Researcher: This site mixes greasy side chains with arginines and lysines, so a binder has to cover hydrocarbon without stranding charges. The target is the DUF7793 domain-containing protein from Candidatus Amesbacteria.

Target sequence: MPNQVFLGEDGFIHNIVQGDQDATAAQYIHDQTVKLASQLSVSNRPIKILSDLTDIGKVDSNARRIASNIIQETEVNKVAIFGGNRLMRHMVNLVIKATGKTDRVRYFDAFDQAISWLKS

Starting minibinder: NDEEEELFEFFREFFLDLIKDGNLDEAERLADAIEEILDEEKDKNKDDDDDDDEDLIDALRDFERDMRRRLQRLRRRQ

Backbone model:
């Protein structure tokens, strides 16, 4: 599986999104993220997610719909997203702005900016 | 290209879903977000001679205008 989802030593859920994304690949990320989010919730820890799109490939429409649902379906404290190309940045920002989630979900140019925001 | 066409399809699908669900304020925010992207792309393209970017910007502007026209019509409903 090219996608990786894990709880890091930093306390953040890490999503490393690699290659072309179809419904199966996106559902895997969603299911693993929800599982880890539940573990944090039981421990009364904030749910903070770091999504790395550096090596992301093409994303089909089903994968796009599944990815947008994860933010809406979980009690997420913060989601930081970085990497990807210019078109991916625009797509992600469109979803964030339309859903009104600009306080909880943000796109960053670089890893360090994303980490700094998650710690704030 | 194929990535640009995917962005248009995503935008259209997302907007139509918002309208279908009656989420007119969210649909307006989507149109606003596209306007912000158009403004950002103008700044990056003023020294760039890539004509593919100009076609994308024009297509997004047309979509944004069509979306605002449609929202205006829907908001006039009784």
């Amino acid at each position: 599986m090219p996608n990786q989802v894990f709880l890091g030593e930093d306390g953040f859920i890490h999503n490393i999104v690699q290659g072309d994304q179809d419904a199966t690949a996106a559902q895997y990320i969603h299911d693993q993220t929800v599982k880890l989010a539940s573990q944090l919730s039981v421990s009364n820890r904030p749910i903070k997610i770091l999504s790395d799109l550096t090596d992301i490939g093409k994303v089909d429409s089903n994968a796009r719909r599944i990815a947008s649902n994860i933010i809406q379906e979980t009690e997420v404290n913060k989601v930081a997203i970085f990497g990807g190309n210019r078109l991916m940045r625009h797509m992600v920002n469109l979803v964030i702005k339309a859903t009104g989630k600009t306080d909880r979900v943000r796109y960053f140019d670089a890893f360090d900016q994303a980490i700094s925001w998650l710690k704030s | 290209n194929d990535e640009e066409e995917e962005l248009f399809e995503f935008f259209r699908e997302f907007f139509l879903d918002l309208i279908k669900d009656g989420n007119l304020d969210e649909a307006e925010r989507l149109a606003d977000a596209i306007e912000e992207i158009l403004d950002e792309e103008k700044d990056k393209n003023k020294d760039d001679d890539d004509d593919d970017d100009e076609d994308l910007i024009d297509a997004l502007r047309d979509f944004e205008r069509d979306m605002r026209r449609r929202l205006q019509r829907l908001r006039r409903r009784q």

Modeller: The binder meets the site with its first two helices. All structures here are computed, and every verdict on binding comes from evaluating those models rather than from measurement.

Researcher: What's the predicted effect on binding of alanine in place of the binder's Arg69?

Modeller: Strongly positive, and this mutant becomes the current lead. Neither side chain, on helix 3, makes steady contact with the target, so the contacts don't explain the gain.

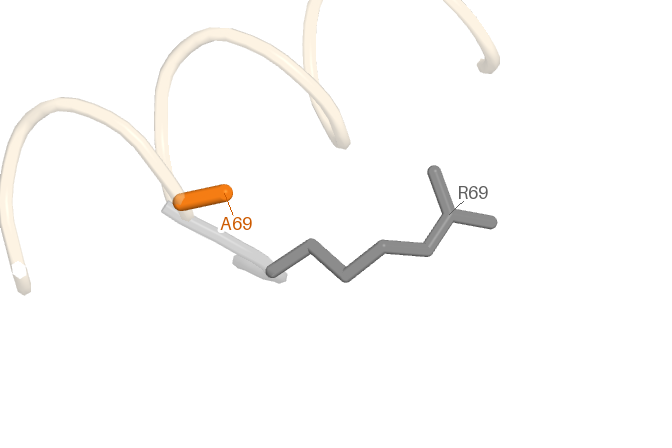
Alanine in place of Arg69, with the old side chain gray and the new one orange; target residues, blue in these close-ups, are too distant to appear. The close-ups each come from a single predicted structure, whose polar contacts are dashed; a bond that most other predictions lack is treated as absent in the text.

Researcher: With asparagine in place of Glu13, does predicted binding go down?

Modeller: Yes, steeply. On helix 1, Glu13 only grazes target Ser61 and Arg64, yet the mutant has no reliable pose. Its charge may matter near that arginine, though so light a contact explains little.

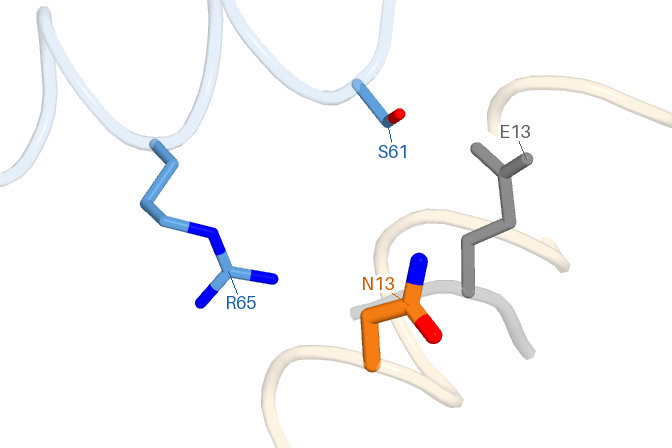
Asparagine in place of Glu13, beside target Ser61 and Arg65.

Researcher: Do phenylalanines in place of Leu7 and Ile34, with arginine in place of Asp47, cost any modelled binding?

Modeller: No, it improves, and all three edits enter the current lead. On helix 1, Phe7 keeps leucine's contacts with target Leu87 and His90 and also reaches Met91 and Leu94. On helix 2, Phe34 rests on target Leu94 as isoleucine did, while position 47 stays off the interface. Fuller hydrophobic coverage plausibly helps, but no single edit can be credited.

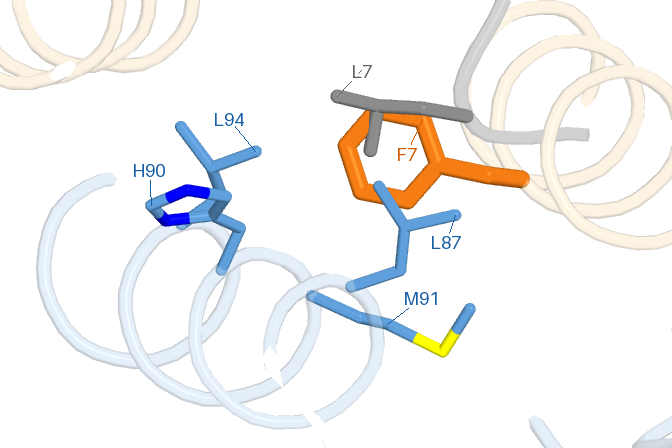
Phenylalanine in place of Leu7, with target Leu87, His90, Met91 and Leu94.

Researcher: What is lysine in place of Glu41 expected to do to binding?

Modeller: Weaken it. From helix 2, Glu41 forms a salt bridge with target Arg86 and a hydrogen bond with His90. Lysine keeps neither, and its positive charge probably suits this basic edge poorly.

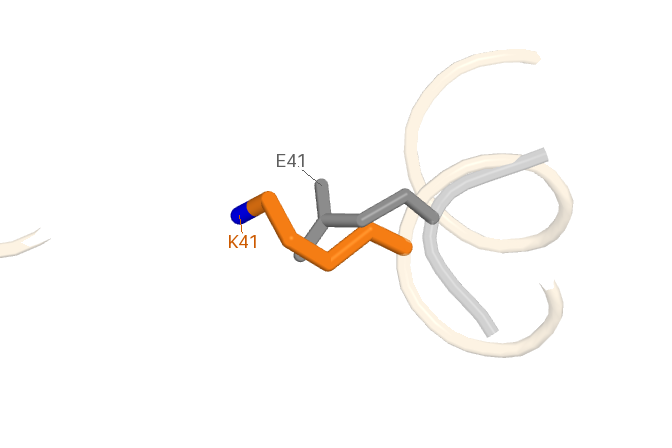
Lysine in place of Glu41, with the earlier binder overlaid on the new pose and no target residue near enough to draw.

Researcher: Take valine in place of Phe10, serine in place of Glu13 and glutamate in place of Phe34. Does computed binding fall?

Modeller: Yes, a long way. Phe10, on helix 1, lies against target Arg64, Met91 and Val95, whereas valine reaches only Arg64. Ser13 has no steady partner, and Glu34 trades target Leu94 for a hydrogen bond to His90. Lost hydrophobic packing is a likely cause, though the edits can't be separated.

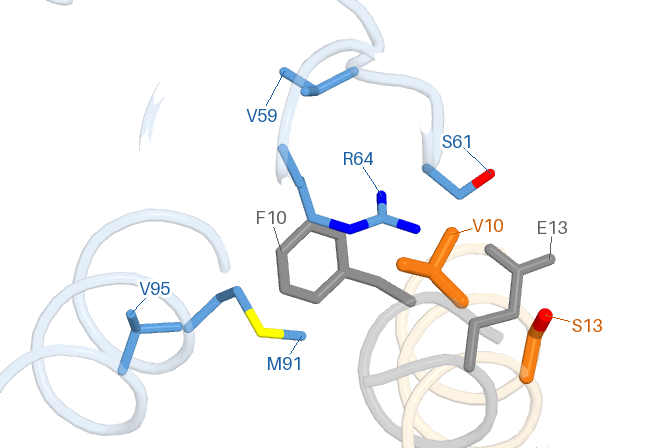
Valine in place of Phe10 and serine in place of Glu13, near target Ser61, Arg64, Met91 and Val95.

Researcher: Is there a predicted cost to tyrosine in place of Asp17?

Modeller: Yes, binding weakens. Asp17, on helix 1, pairs with target Arg64 and Arg65, while the neutral ring finds no lasting contact. These arginines appear to prefer an acid.

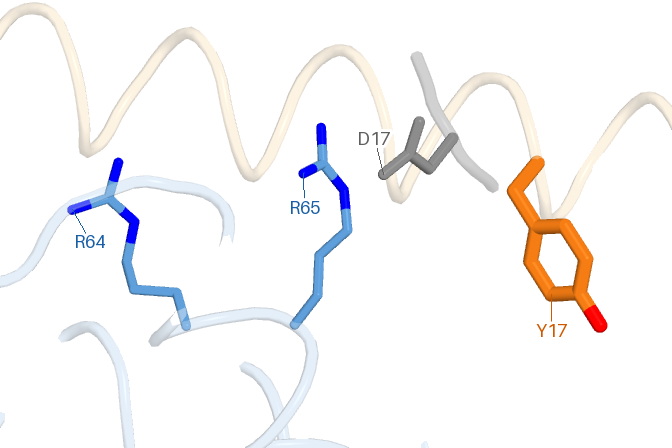
Tyrosine in place of Asp17, beside target Arg64 and Arg65.

Researcher: What's the modelled effect of lysine in place of Glu40?

Modeller: Negative. Helix 2 loses its salt bridge from Glu40 to target Arg89, and lysine picks up nothing. As at position 41, the edit presumably turns attraction into repulsion.

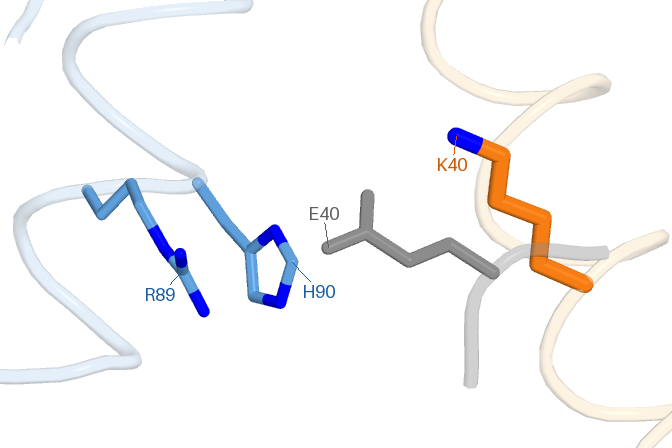
Lysine in place of Glu40, near target Arg89 and His90.

Researcher: Does expected binding drop with tyrosine in place of Phe10, methionine in place of Leu30 and isoleucine in place of Phe34?

Modeller: Yes, sharply. Tyr10 keeps target Arg64 but loses Met91 and Val95. On helix 2, Met30 merely brushes target Leu94 and Ala98, where leucine packed, and Ile34 still meets Leu94. Looser packing at 10 and 30 may be responsible, but neither edit is isolated.

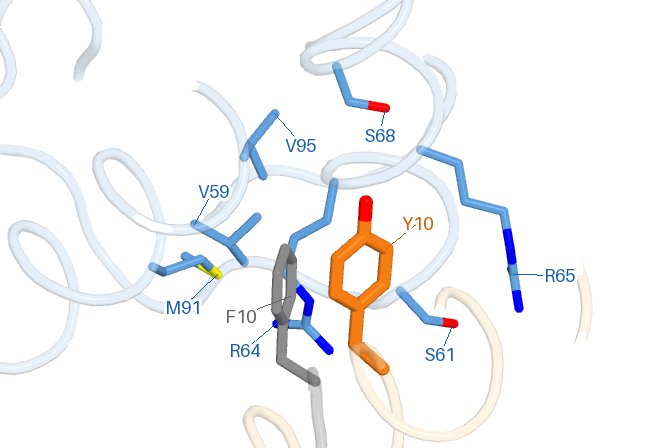
Tyrosine in place of Phe10, among target residues including Arg64, Met91 and Val95.

Researcher: Does tyrosine in place of Phe7 cost us anything in the prediction?

Modeller: Yes, a great deal of binding. The ring still touches target Leu87, His90 and Met91 but lets go of Leu94, and the binder's Phe10 and Asp17 lose target Arg64. Leucine and phenylalanine both serve here, which suggests the hydroxyl is unwelcome in greasy surroundings.

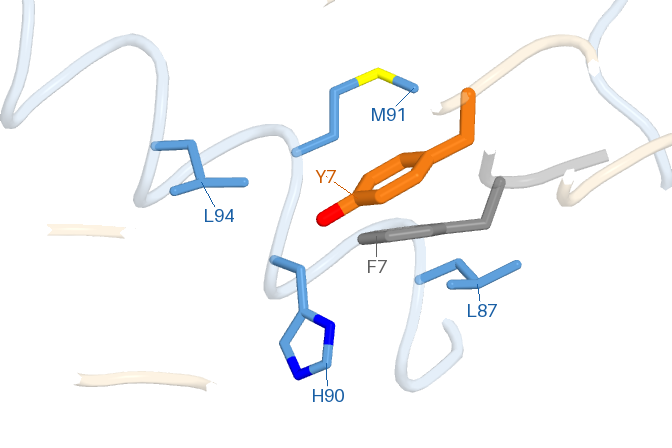
Tyrosine in place of Phe7, with target Leu87, His90, Met91 and Leu94.

Researcher: What's the computed effect of glutamate in place of Phe14?

Modeller: Strongly negative. Phe14, on helix 1, covers target Arg64, Val95 and Ala98. Glutamate gains a salt bridge to Arg64 but abandons the other two, and the ion pair apparently can't repay that packing.

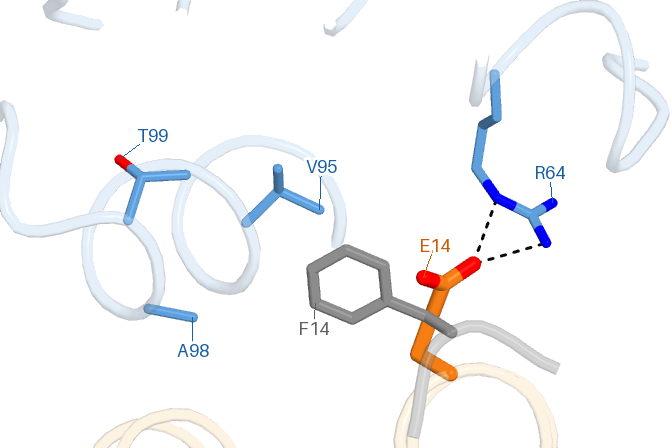
Glutamate in place of Phe14, near target Arg64, Val95, Ala98 and Thr99.

Researcher: With methionine in place of Glu4, isoleucine in place of Glu13 and tryptophan in place of Asp17, does predicted binding go down?

Modeller: Yes, heavily. Met4 loses glutamate's contact with target Leu87, Ile13 has no steady partner, and Trp17 just skims target Arg65, leaving the salt bridges broken. Stripping acids from helix 1 probably hurts against a basic surface, though each edit's share is unknown.

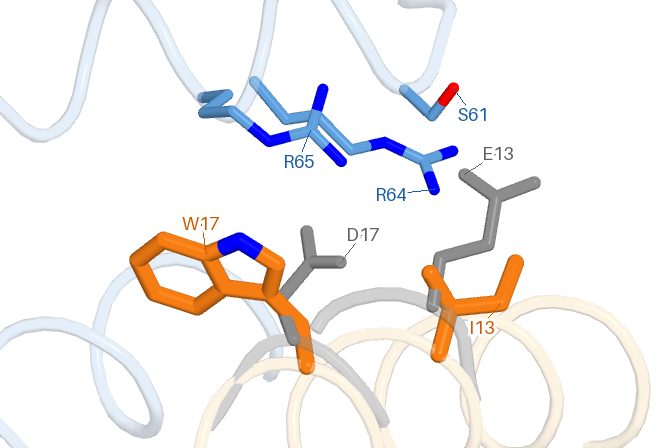
Tryptophan in place of Asp17 and isoleucine in place of Glu13, beside target Ser61, Arg64 and Arg65.

Researcher: Does glutamine in place of Glu26 cost any modelled binding?

Modeller: No, it roughly holds, and the current lead stays. On helix 2, Glu26 touches target Ala98 and Thr99, and glutamine keeps Ala98. With no salt bridge at stake, this charge seems dispensable.

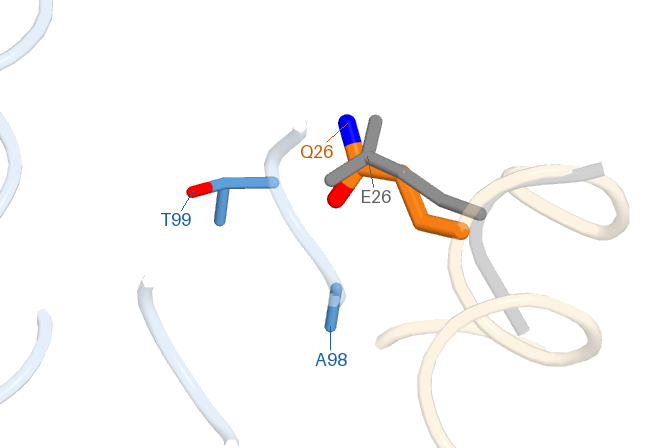
Glutamine in place of Glu26, beside target Ala98 and Thr99.

Researcher: What's the expected effect of aspartate in place of Glu41?

Modeller: Strongly negative. The shorter acid keeps the hydrogen bond to target His90 but switches its salt bridge from Arg86 to Arg89. Elsewhere, the binder's Phe10 loses target Met91, and Asp17 loses target Arg64. Reach therefore seems to matter as well as charge.

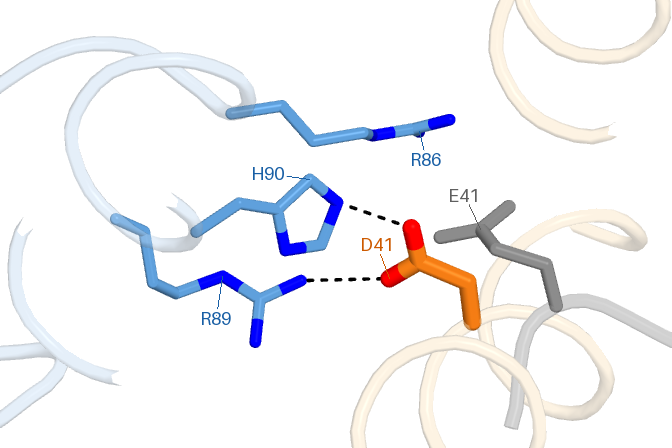
Aspartate in place of Glu41, with target Arg86, Arg89 and His90.

Researcher: Does computed binding fall with glutamine in place of Phe10?

Modeller: Yes, greatly. Glutamine hydrogen-bonds to the backbone of target Val59 but gives up packing on Arg64, Met91 and Val95. Valine and tyrosine also missed the latter two, so this spot appears to need a large, wholly nonpolar side chain.

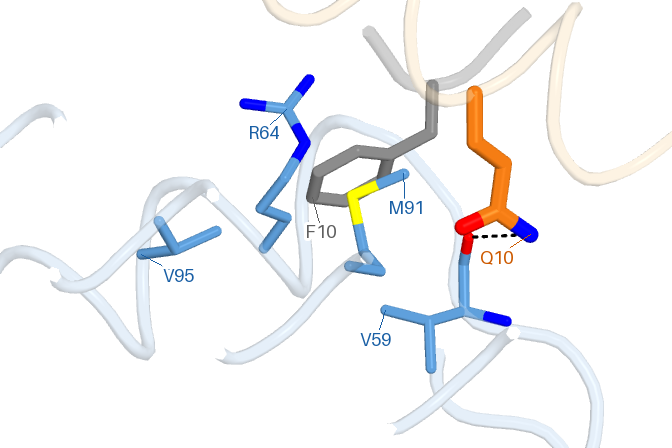
Glutamine in place of Phe10, near target Val59, Arg64, Met91 and Val95.

Researcher: Is there a predicted cost to leucine in place of Phe11, phenylalanine in place of Glu26 and asparagine in place of Asp53?

Modeller: Yes, a large one, and the binder settles differently. Phe11, on helix 1, touches target Met91, Leu94 and Val95, but leucine keeps only Met91. Phe26 adds target Gln72 to its contacts, while Asn53, on helix 3, loses the salt bridge to target Arg86. With the pose shifting too, the cause can't be assigned.

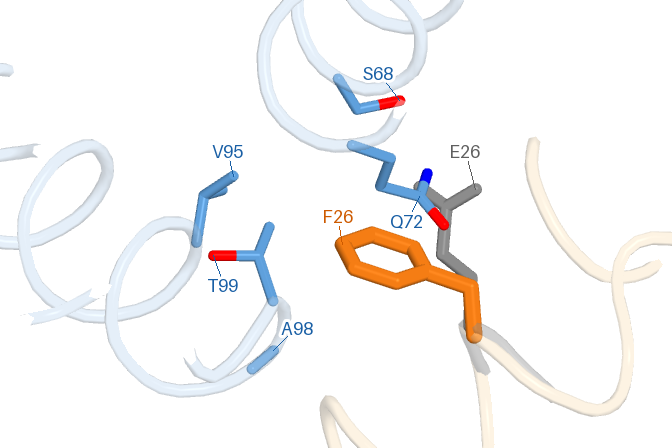
Phenylalanine in place of Glu26, near target Gln72, Ala98 and Thr99, with the earlier binder overlaid on the new pose.

Researcher: What's the modelled effect of tyrosine in place of Leu30?

Modeller: Strongly negative, with no trustworthy pose. Leucine fits against target Leu94 and Ala98, where a rigid, polar-tipped ring may be hard to accommodate. Methionine also packed poorly, hinting that shape matters.

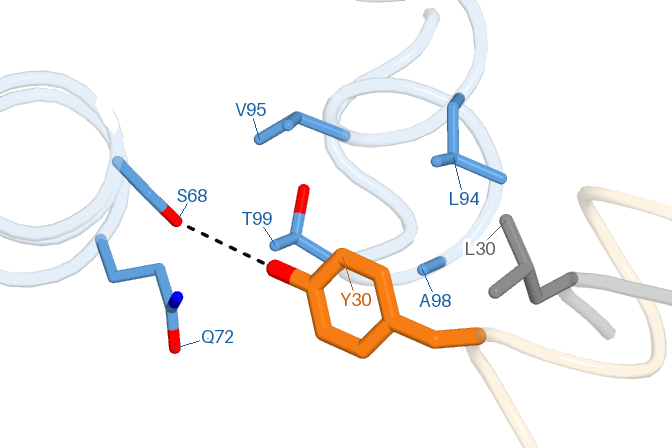
Tyrosine in place of Leu30, among target residues including Leu94, Val95 and Ala98.

Researcher: With valine in place of Phe11, does predicted binding go down?

Modeller: No, it goes up, and this mutant becomes the current lead. Valine keeps target Leu94 but gives up Met91 and Val95, while the binder's Glu41 gains packing on target Arg86. Reduced contact doesn't explain the gain. Relief of crowding among the binder's rings is possible, and the leucine mutant, with its other edits, can't test that.

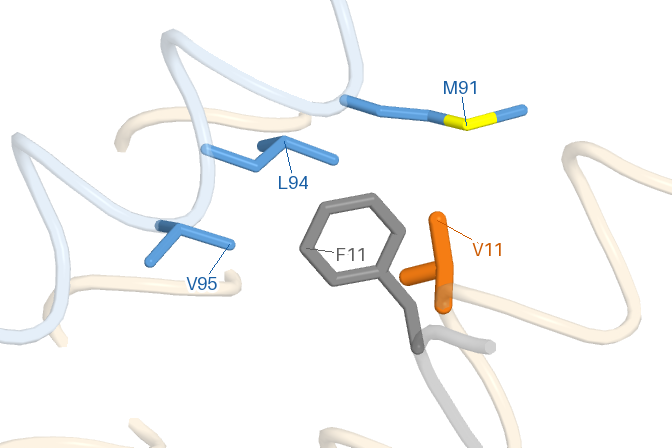
Valine in place of Phe11, with target Met91, Leu94 and Val95.

Researcher: Which design is best overall?

Modeller: That one, which carries Phe7, Val11, Phe34, Arg47 and Ala69. It is predicted to bind far better than the starting design, with a confidently modelled interface.

Final sequence: NDEEEEFFEFVREFFLDLIKDGNLDEAERLADAFEEILDEEKDKNKRDDDDDDEDLIDALRDFERDMRARLQRLRRRQ

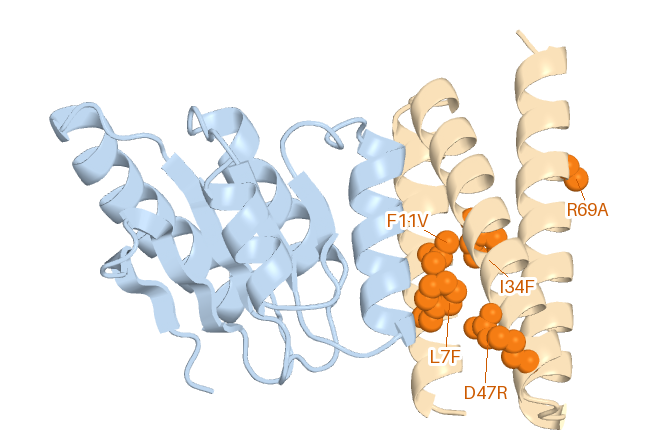
The whole final complex, with the target pale blue, the binder pale orange and side chains that differ from the start as orange spheres.

Researcher: What does this target want from a binder?

Modeller: The predictions favor a nonpolar center flanked by acids. The binder's Phe7, Phe10, Phe14, Leu30 and Phe34 cover target Leu87, Met91, Leu94, Val95 and Ala98, with a small valine preferred to phenylalanine at 11. Around them, binder Asp17 pairs with target Arg64 and Arg65, Glu40 with target Arg89, and Glu41 with target Arg86 and His90. Glu13 is worth keeping despite its light contact, whereas position 26 tolerates glutamine. Alanine is favored at 69, for reasons the interface doesn't reveal.

The models argue against polar groups in the center, even a tyrosine hydroxyl, and against trading packing for a new hydrogen bond or salt bridge. At the edges, they disfavor an aromatic at 17, lysine at 40 or 41, and a shorter acid at 41.